Nanobody mutations against the sulfur carrier protein ThiS

The site on ThiS, a sulfur carrier protein from Pseudomonadota, posed a problem of mixed chemistry. A strand running into the C-terminal tail offered backbone amides and carbonyls that needed hydrogen-bond partners, while hydrophobic and acidic side chains lay close together around it. Structures and binding effects alike came from computation, and none was measured.

Target sequence: MRISVTVNGTKREFEAPVNIGGALKVEGYEGMLVAVAVNGHFVPKAQHGVSRLKDGDEVEIVSPMQGG

Starting nanobody: QVQLVESGGGLVQAGGSLRLSCAASGRTDGTDFLGWFRQAPGKERDIVAAIKISSGRTYYADSVKGRFTISRDNAKNTVYLQMNSLKPEDTAVYYCNAFKAGAPPVNGDVSWGQGTQVTVSS

Co-folded model of the target and the binder:
Amino acid sequence: MRISVTVNGTKREFEAPVNIGGALKVEGYEGMLVAVAVNGHFVPKAQHGVSRLKDGDEVEIVSPMQGG
Amino acid sequence: QVQLVESGGGLVQAGGSLRLSCAASGRTDGTDFLGWFRQAPGKERDIVAAIKISSGRTYYADSVKGRFTISRDNAKNTVYLQMNSLKPEDTAVYYCNAFKAGAPPVNGDVSWGQGTQVTVSS
């Protein structure tokens, strides 16, 4: 089954079931230091391998840059 | 480049509260979010909370939602993390960072400040 997910404001399709880790790999983020929020809440990196995406989810993929 | 200074950490009993501050100075061009990571001993650094600069929308890790509140004072260019109902598992060094949507800039490495230690005793 295919689902439609918004990633950083752009609609993307995935073959369900898909978890955050799988989506990151498909989108070319594998191995990158990123944080992922789904529907306004951040999902810890440890949960990316088990947290499934649903049709209509809003995903933000963000990168830390410079701290203090 | 933006410059960030963390403060407000300390030792507190479980159930207590602390307020962390992140003072930002310099140019914020290219920054989409400001927010907090934390790292406990022997664990990976994880995101805690962020605020989107353009909209003020807030984002939280599930483990802190309802207990922590991120806010921003635009006049002082400062981001705060109000931490309530603290638990021993919140013990970590807390780091403020600027974030962008998408992949990191090709010419930039991630850098981290000294952070501020939060210790929650039982």

Residues were numbered sequentially along each chain, without an antibody numbering scheme. In the starting model, the binder's CDR3 loop paired with the target backbone between Ile61 and Gly67, while CDR2 and nearby framework covered target Phe42. Each variant was built on and compared with the incumbent, the best design up to that point.

1. With proline in place of Gly30 in CDR1 and glutamate in place of Pro105 in CDR3, predicted affinity stayed about the same. Position 30 only grazed target Met65 either way. Pro105 had made no lasting contact, and glutamate merely brushed target Met65 and Gln66. Small gains and losses elsewhere may have cancelled, and the starting design remained the incumbent.

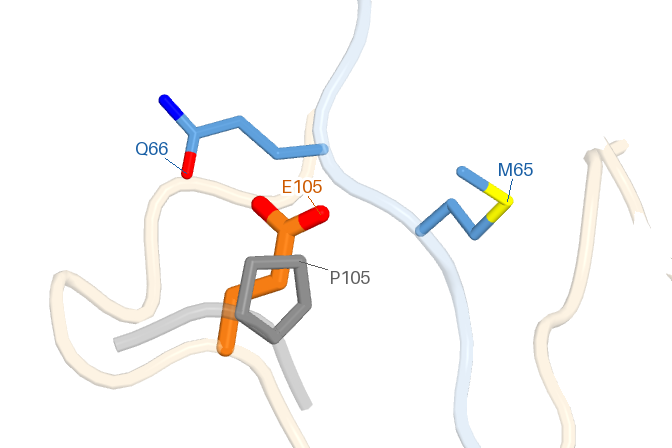
Glutamate in place of Pro105 near target Met65 and Gln66, with the old side chain gray, the new one orange and target residues blue. The close-ups each come from a single predicted structure, whose polar contacts are dashed; some don't hold up in repeat predictions, and the text doesn't count them.

2. Valine in place of Thr31 in CDR1, with proline in place of Ala103 in CDR3, appeared to improve binding in the model. Valine packed against target Met65, which threonine had hardly reached, and proline turned a glancing contact with target Tyr29 into real packing. Both offered nonpolar surface to hydrophobic partners, though their shares could not be separated here. This variant became the incumbent.

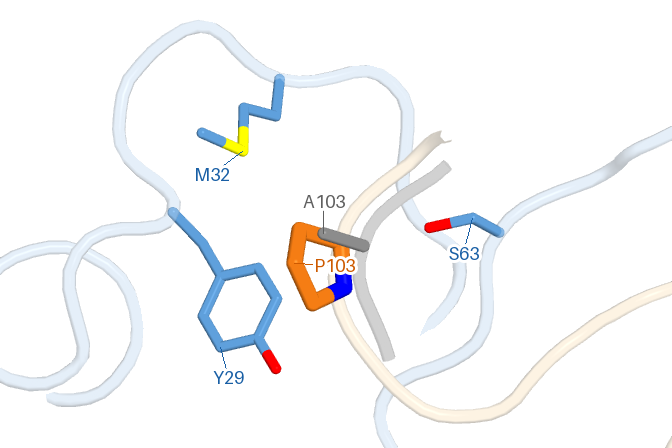
Proline in place of Ala103, with target Tyr29, Met32 and Ser63.

3. According to the model, serine in place of Asn97 and arginine in place of Lys100, both in CDR3, likely enhanced binding. Asparagine had rested against target Gly67, whereas serine hydrogen-bonded to the backbone of target Gln66. Arginine kept lysine's backbone bond to target Ser63 and its packing on Met65. Binder Leu4, Pro103 and Val110 also gained contacts, suggesting a closer fit along the strand and tail. Both mutations were carried forward.

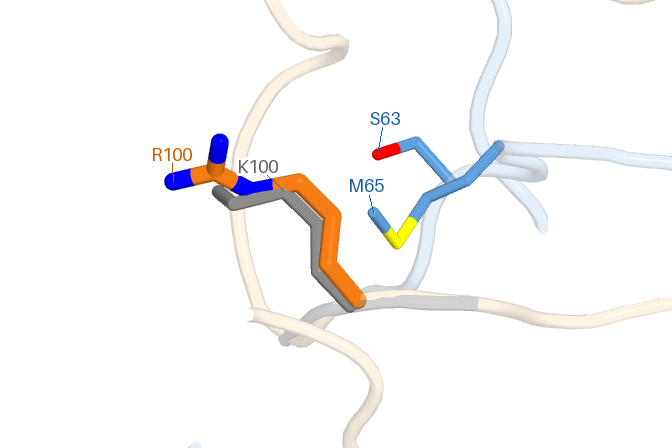
Arginine in place of Lys100, with target Ser63 and Met65.

4. With tyrosine in place of Gly102 and leucine in place of Pro103, affinity was expected to fall. Gly102 had bonded through its backbone to target Ile61 and Ser63, and Pro103 had packed on target Tyr29 and Met32. Tyrosine instead bonded to target Asn8 and Tyr29, while leucine lay against target Val7, Asn8 and Glu27. The added bulk seemed to have pulled the CDR3 tip off the strand, and the incumbent stood.

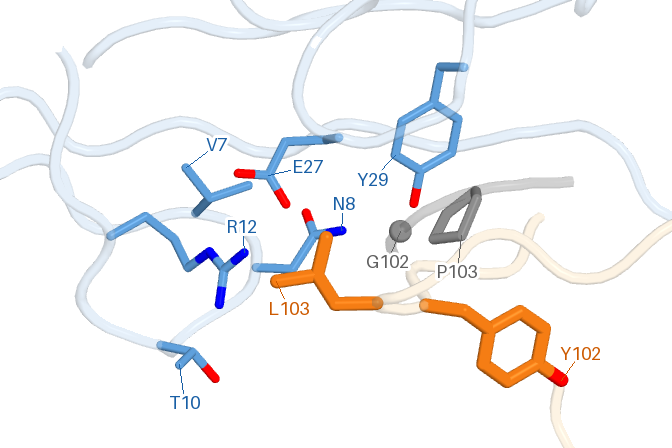
Tyrosine in place of Gly102 and leucine in place of Pro103 near target Val7, Asn8, Glu27 and Tyr29, with the old binder laid onto the new pose.

5. Threonine in place of Arg57 in CDR2 appeared to impair modelled binding. Arginine had formed a salt bridge with target Glu58, and the short, neutral threonine found no stable partner. As the only mutation, it pointed directly to the value of that charge pair. Arg57 was retained.

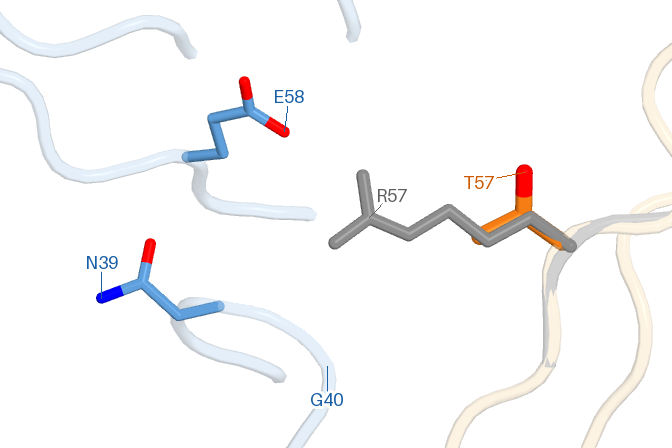
Threonine in place of Arg57, with target Asn39, Gly40 and Glu58.

6. The model indicated that isoleucine in place of Gly30 and asparagine in place of Gly102 likely diminished binding. Isoleucine packed on target Met65, but binder Val31 lost that same contact. Asparagine engaged target Asn8 and gave up glycine's bonds to target Ile61 and Ser63, probably a poor exchange. Neither mutation was kept.

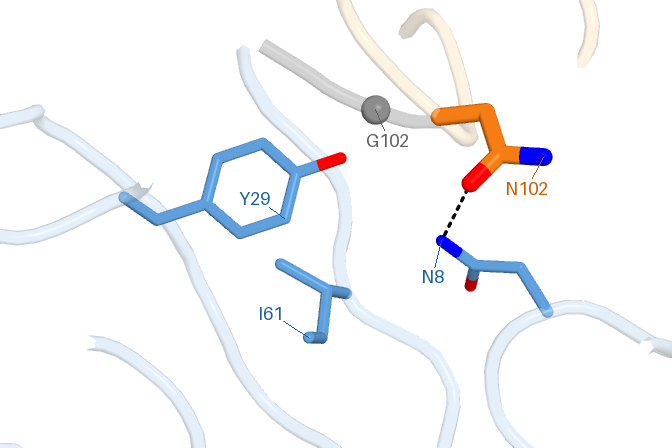
Asparagine in place of Gly102, with target Asn8, Tyr29 and Ile61.

7. With glutamate in place of Phe99 and threonine in place of Val110, both in CDR3, predicted affinity dropped sharply. Phe99 had covered target Val62, Ser63 and Pro64, and Val110 had packed on target Pro64, Met65 and Gln66. The variant could not be placed reliably, so its contacts were unknown. Burying polar groups on this largely nonpolar patch was a plausible cost, and the incumbent was unchanged.

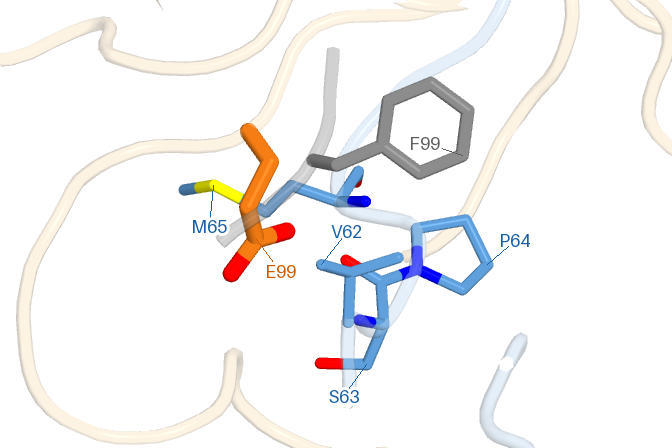
Glutamate in place of Phe99 near target Val62, Ser63, Pro64 and Met65, with the variant laid onto the earlier design's pose.

8. Lysine in place of Arg100 and alanine in place of Pro103, both returns to starting residues, appeared to weaken binding in the model. Lysine made the same contacts as arginine. Alanine kept the backbone bond to target Ser63 but lost the packing on target Tyr29 and Met32, making it the likelier cause. The incumbent stayed.

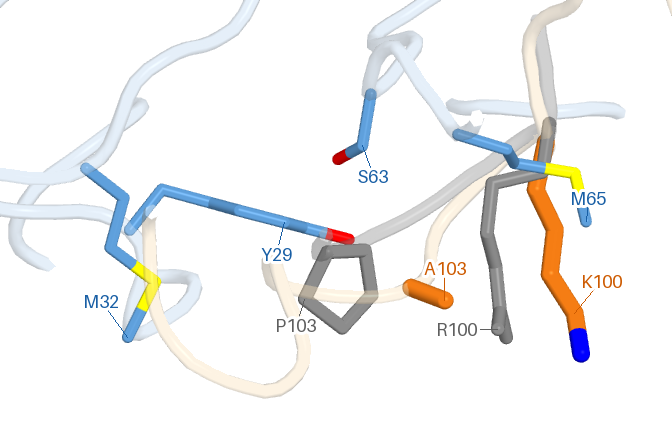
Lysine in place of Arg100 and alanine in place of Pro103, with target Tyr29, Met32, Ser63 and Met65.

9. By the model's account, phenylalanine in place of Asp29 in CDR1 and isoleucine in place of Arg57 likely reduced binding. The aromatic ring only skimmed target Met65, as aspartate had. Isoleucine could not replace the salt bridge to target Glu58, echoing variant 5, and binder Phe33 and Tyr60 also lost contacts. The variant was set aside.

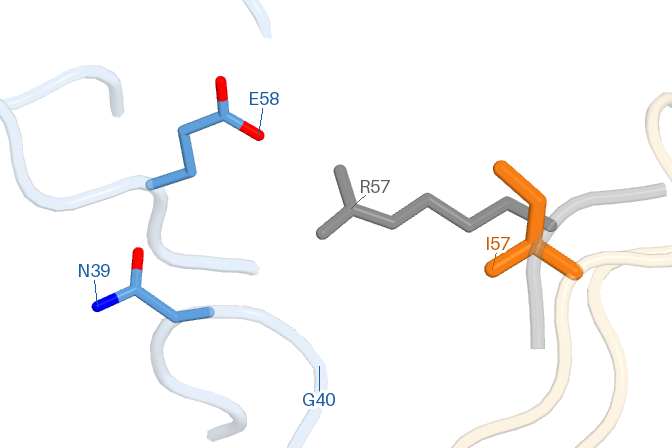
Isoleucine in place of Arg57, with target Asn39, Gly40 and Glu58.

10. With alanine in place of Pro103 as the sole mutation, affinity was predicted to decrease. The backbone bond to target Ser63 survived, but the packing on target Tyr29 and Met32 did not. Proline's ring probably supplied both nonpolar contact and loop rigidity, and it was kept. Its loss could account for variant 8, leaving any benefit of Arg100 unproven.

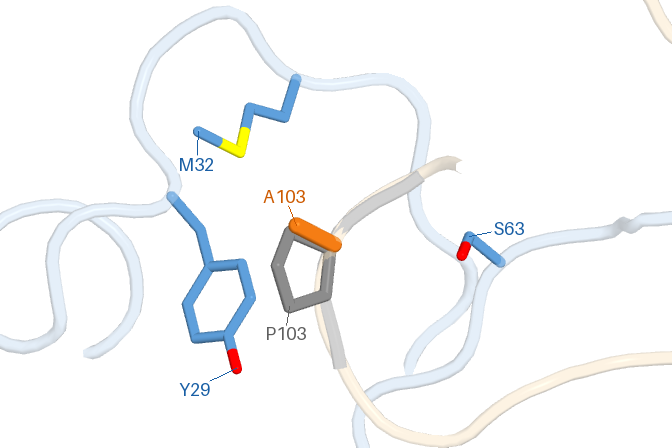
Alanine in place of Pro103, with target Tyr29, Met32 and Ser63.

11. Serine in place of Ala98 and lysine in place of Phe99 appeared to impair predicted binding severely. Ala98 had paired with the backbone of target Met65 and Gln66, next to the patch covered by Phe99. No trustworthy pose emerged. Together with variant 7, this suggested that position 99 tolerated neither charge, although both variants carried a second mutation. The incumbent held.

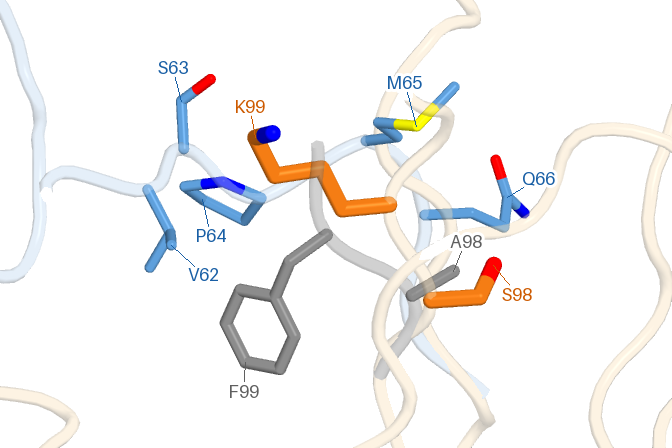
Lysine in place of Phe99 and serine in place of Ala98 near target Val62 through Gln66, with the variant laid onto the earlier design's pose.

12. From what the model showed, leucine in place of Phe99 likely enhanced binding greatly. Leucine packed on the same target residues, Val62, Ser63 and Pro64, while binder Pro105 gained contact with target Met65 and binder Trp112 with target Pro64. These modest changes did not fully explain so large an effect. A smaller, still hydrophobic side chain may have let its neighbors settle closer. This variant became the incumbent.

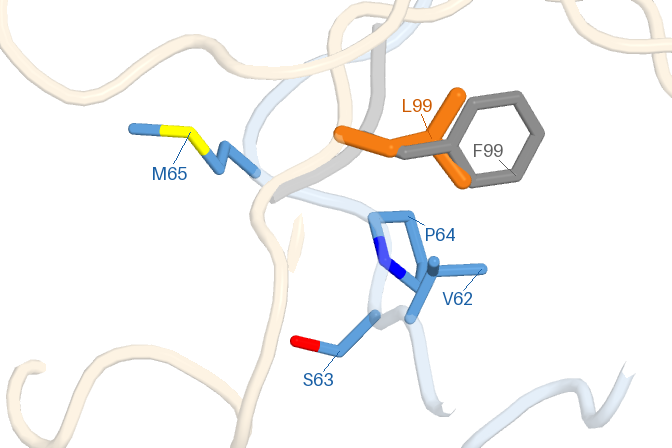
Leucine in place of Phe99, with target Val62, Ser63, Pro64 and Met65.

13. With glutamate in place of Tyr59 in CDR2 and alanine in place of Ser111 in CDR3, expected affinity fell steeply. Tyrosine had spanned target Ala37, Gly40, Phe42 and Glu60. Glutamate kept only Gly40 and Phe42 and brought a like charge close to Glu60. At position 111, backbone bonding shifted from target Gln66 and Gly67 to Met65, and binder Val2 and Leu4 lost hold of the tail. Either disturbance could have mattered, and neither mutation was kept.

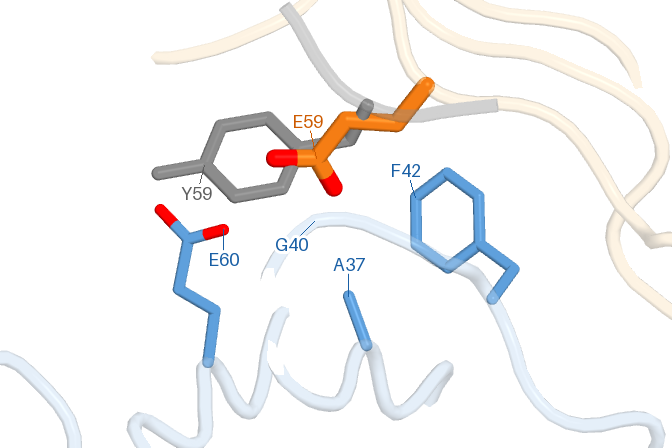
Glutamate in place of Tyr59, with target Ala37, Gly40, Phe42 and Glu60.

14. Leucine in place of Arg57 and histidine in place of Ala98 appeared to damage modelled binding badly. The salt bridge to target Glu58 vanished again. Histidine preserved the backbone pairing with target Met65 and Gln66, but binder Leu99 lost target Val62, and binder Pro105 and Gly113 lost contacts too. Since the drop exceeded those of the other Arg57 variants, crowding by histidine may have contributed. The incumbent remained.

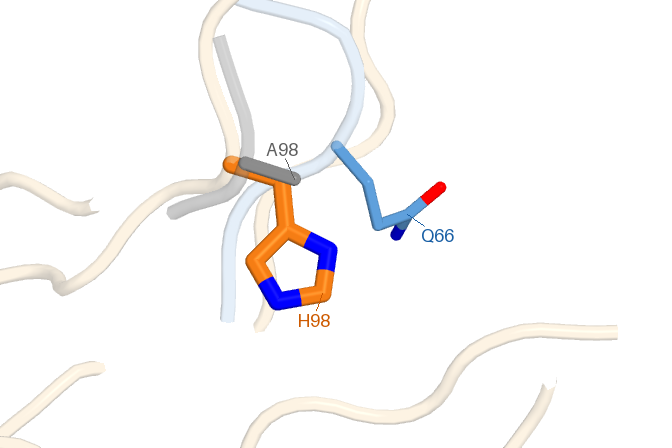
Histidine in place of Ala98, with target Gln66.

15. The model suggested that glycine in place of Asn107 in CDR3 likely had little effect on binding. Neither residue made steady contact with the target, so this part of the loop seemed to lie outside the interface. The incumbent kept its asparagine.

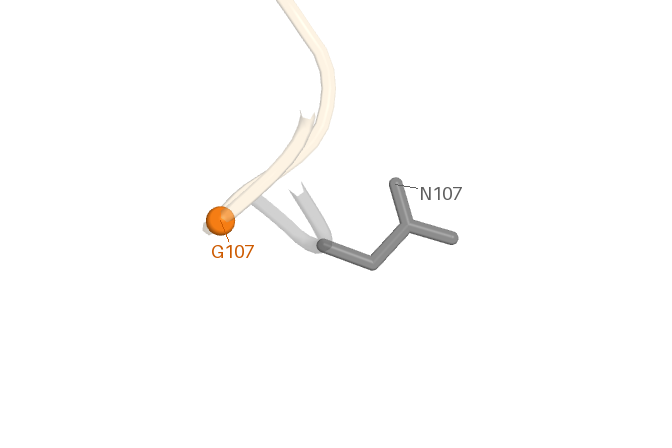
Glycine in place of Asn107, with no target residue close enough to be drawn.

16. With leucine in place of Gly102 and glycine in place of Ser111, affinity was predicted to decline markedly. Leucine kept the bond to target Ile61 but lost that to Ser63, and it packed on target Tyr29 while binder Pro103 lost its contacts with Tyr29 and Ser63. Leucine thus seemed to displace a useful neighbor. Gly111 retained serine's backbone bonds, though its flexibility may have carried a cost. The variant was dropped.

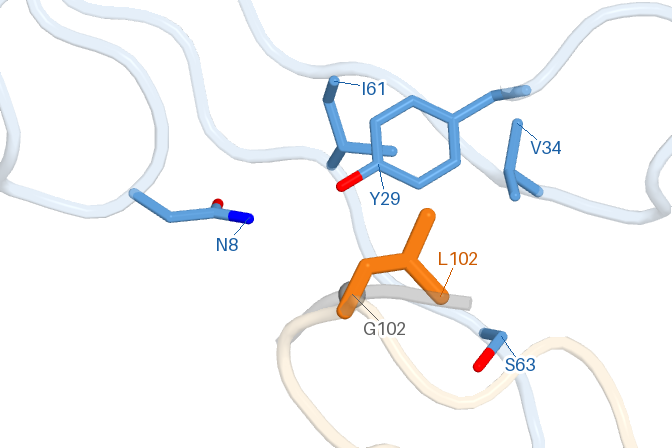
Leucine in place of Gly102, with target Asn8, Tyr29, Val34, Ile61 and Ser63.

17. Asparagine in place of Ser97, restoring the starting residue, appeared to impair binding in the model. It reached further than serine, packing on target Pro64, Gln66 and Gly67 and bonding to the backbone of Met65 as well as Gln66. However, binder Leu4 and Val110 lost target Gln66, and binder Pro103 lost its bond to target Ser63. The smaller serine probably allowed a better overall fit, and it stayed.

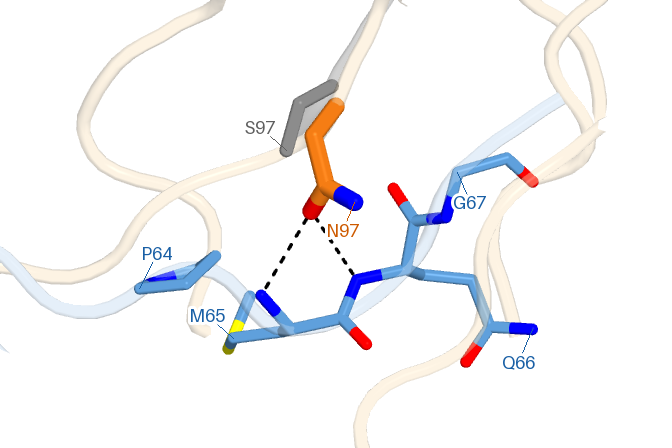
Asparagine in place of Ser97, with target Pro64, Met65, Gln66 and Gly67.

18. In the model, histidine in place of Gly102 and threonine in place of Ser111 likely diminished binding. Histidine surrendered the bonds to target Ile61 and Ser63 for a faint contact with target Asn8, and binder Pro103 and Pro104 also lost contacts. Threonine kept the backbone bond to target Gly67 but not that to Gln66. Weaker backbone pairing was the probable cause, and the incumbent stood.

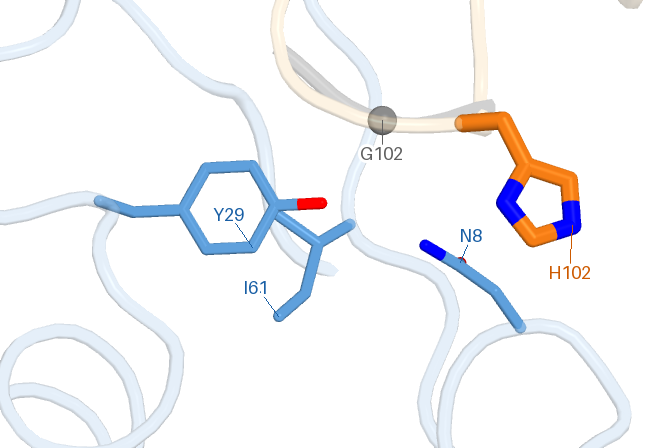
Histidine in place of Gly102, with target Asn8, Tyr29 and Ile61.

19. With leucine in place of Ala101 and histidine in place of Gly102, predicted affinity fell heavily. Leucine added target Val62 to alanine's contact with target Asn8. Histidine again broke the bonds to target Ile61 and Ser63, while binder Pro103 lost Ser63 and binder Pro105 lost target Met65. Two larger residues side by side probably overfilled the turn, and neither was adopted.

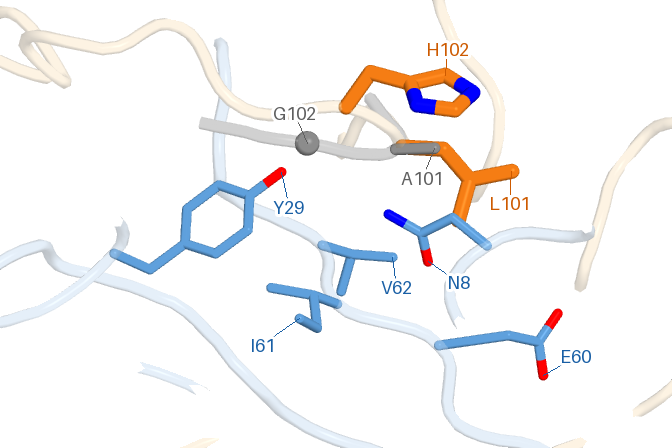
Leucine in place of Ala101 and histidine in place of Gly102, with target Asn8, Tyr29, Glu60, Ile61 and Val62.

The best design overall was variant 12, which differed from the start by carrying Val31, Ser97, Leu99, Arg100 and Pro103. It was predicted to bind far better than the starting nanobody, with a confidently modelled interface.

Final sequence: QVQLVESGGGLVQAGGSLRLSCAASGRTDGVDFLGWFRQAPGKERDIVAAIKISSGRTYYADSVKGRFTISRDNAKNTVYLQMNSLKPEDTAVYYCSALRAGPPPVNGDVSWGQGTQVTVSS

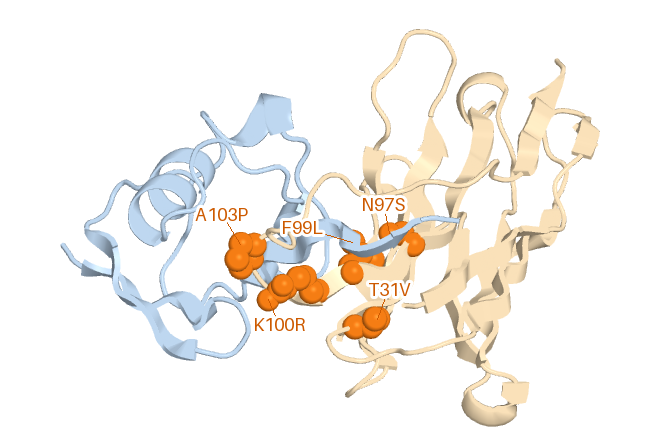
The whole final complex, with the target pale blue, the binder pale orange and side chains that differ from the start as orange spheres.

The predictions favored a binder that followed the target's strand and tail from Ile61 to Gly68, bonding through the backbones of binder Ala98, Arg100, Gly102, Ser111 and Gly113. Compact side chains suited this surface: leucine at binder position 99 over target Val62 to Pro64, serine at 97 beside target Gln66, and proline at 103 against target Tyr29 and Met32. Val31 and Arg100 both packed on target Met65, but neither was shown to help alone. In CDR2, the predictions favored the positive charge of Arg57 opposite target Glu58, and were consistent with keeping aromatic Tyr59 over target Phe42.

They argued against removing that salt bridge and, on the evidence of paired mutations, against charge at binder position 99, an acid near target Glu60, bulk at 98, or any side chain at 102. Every variant that replaced Gly102 lost its bond to target Ser63 and was predicted to bind less well. New contacts tended not to pay when they disturbed the backbone pairing.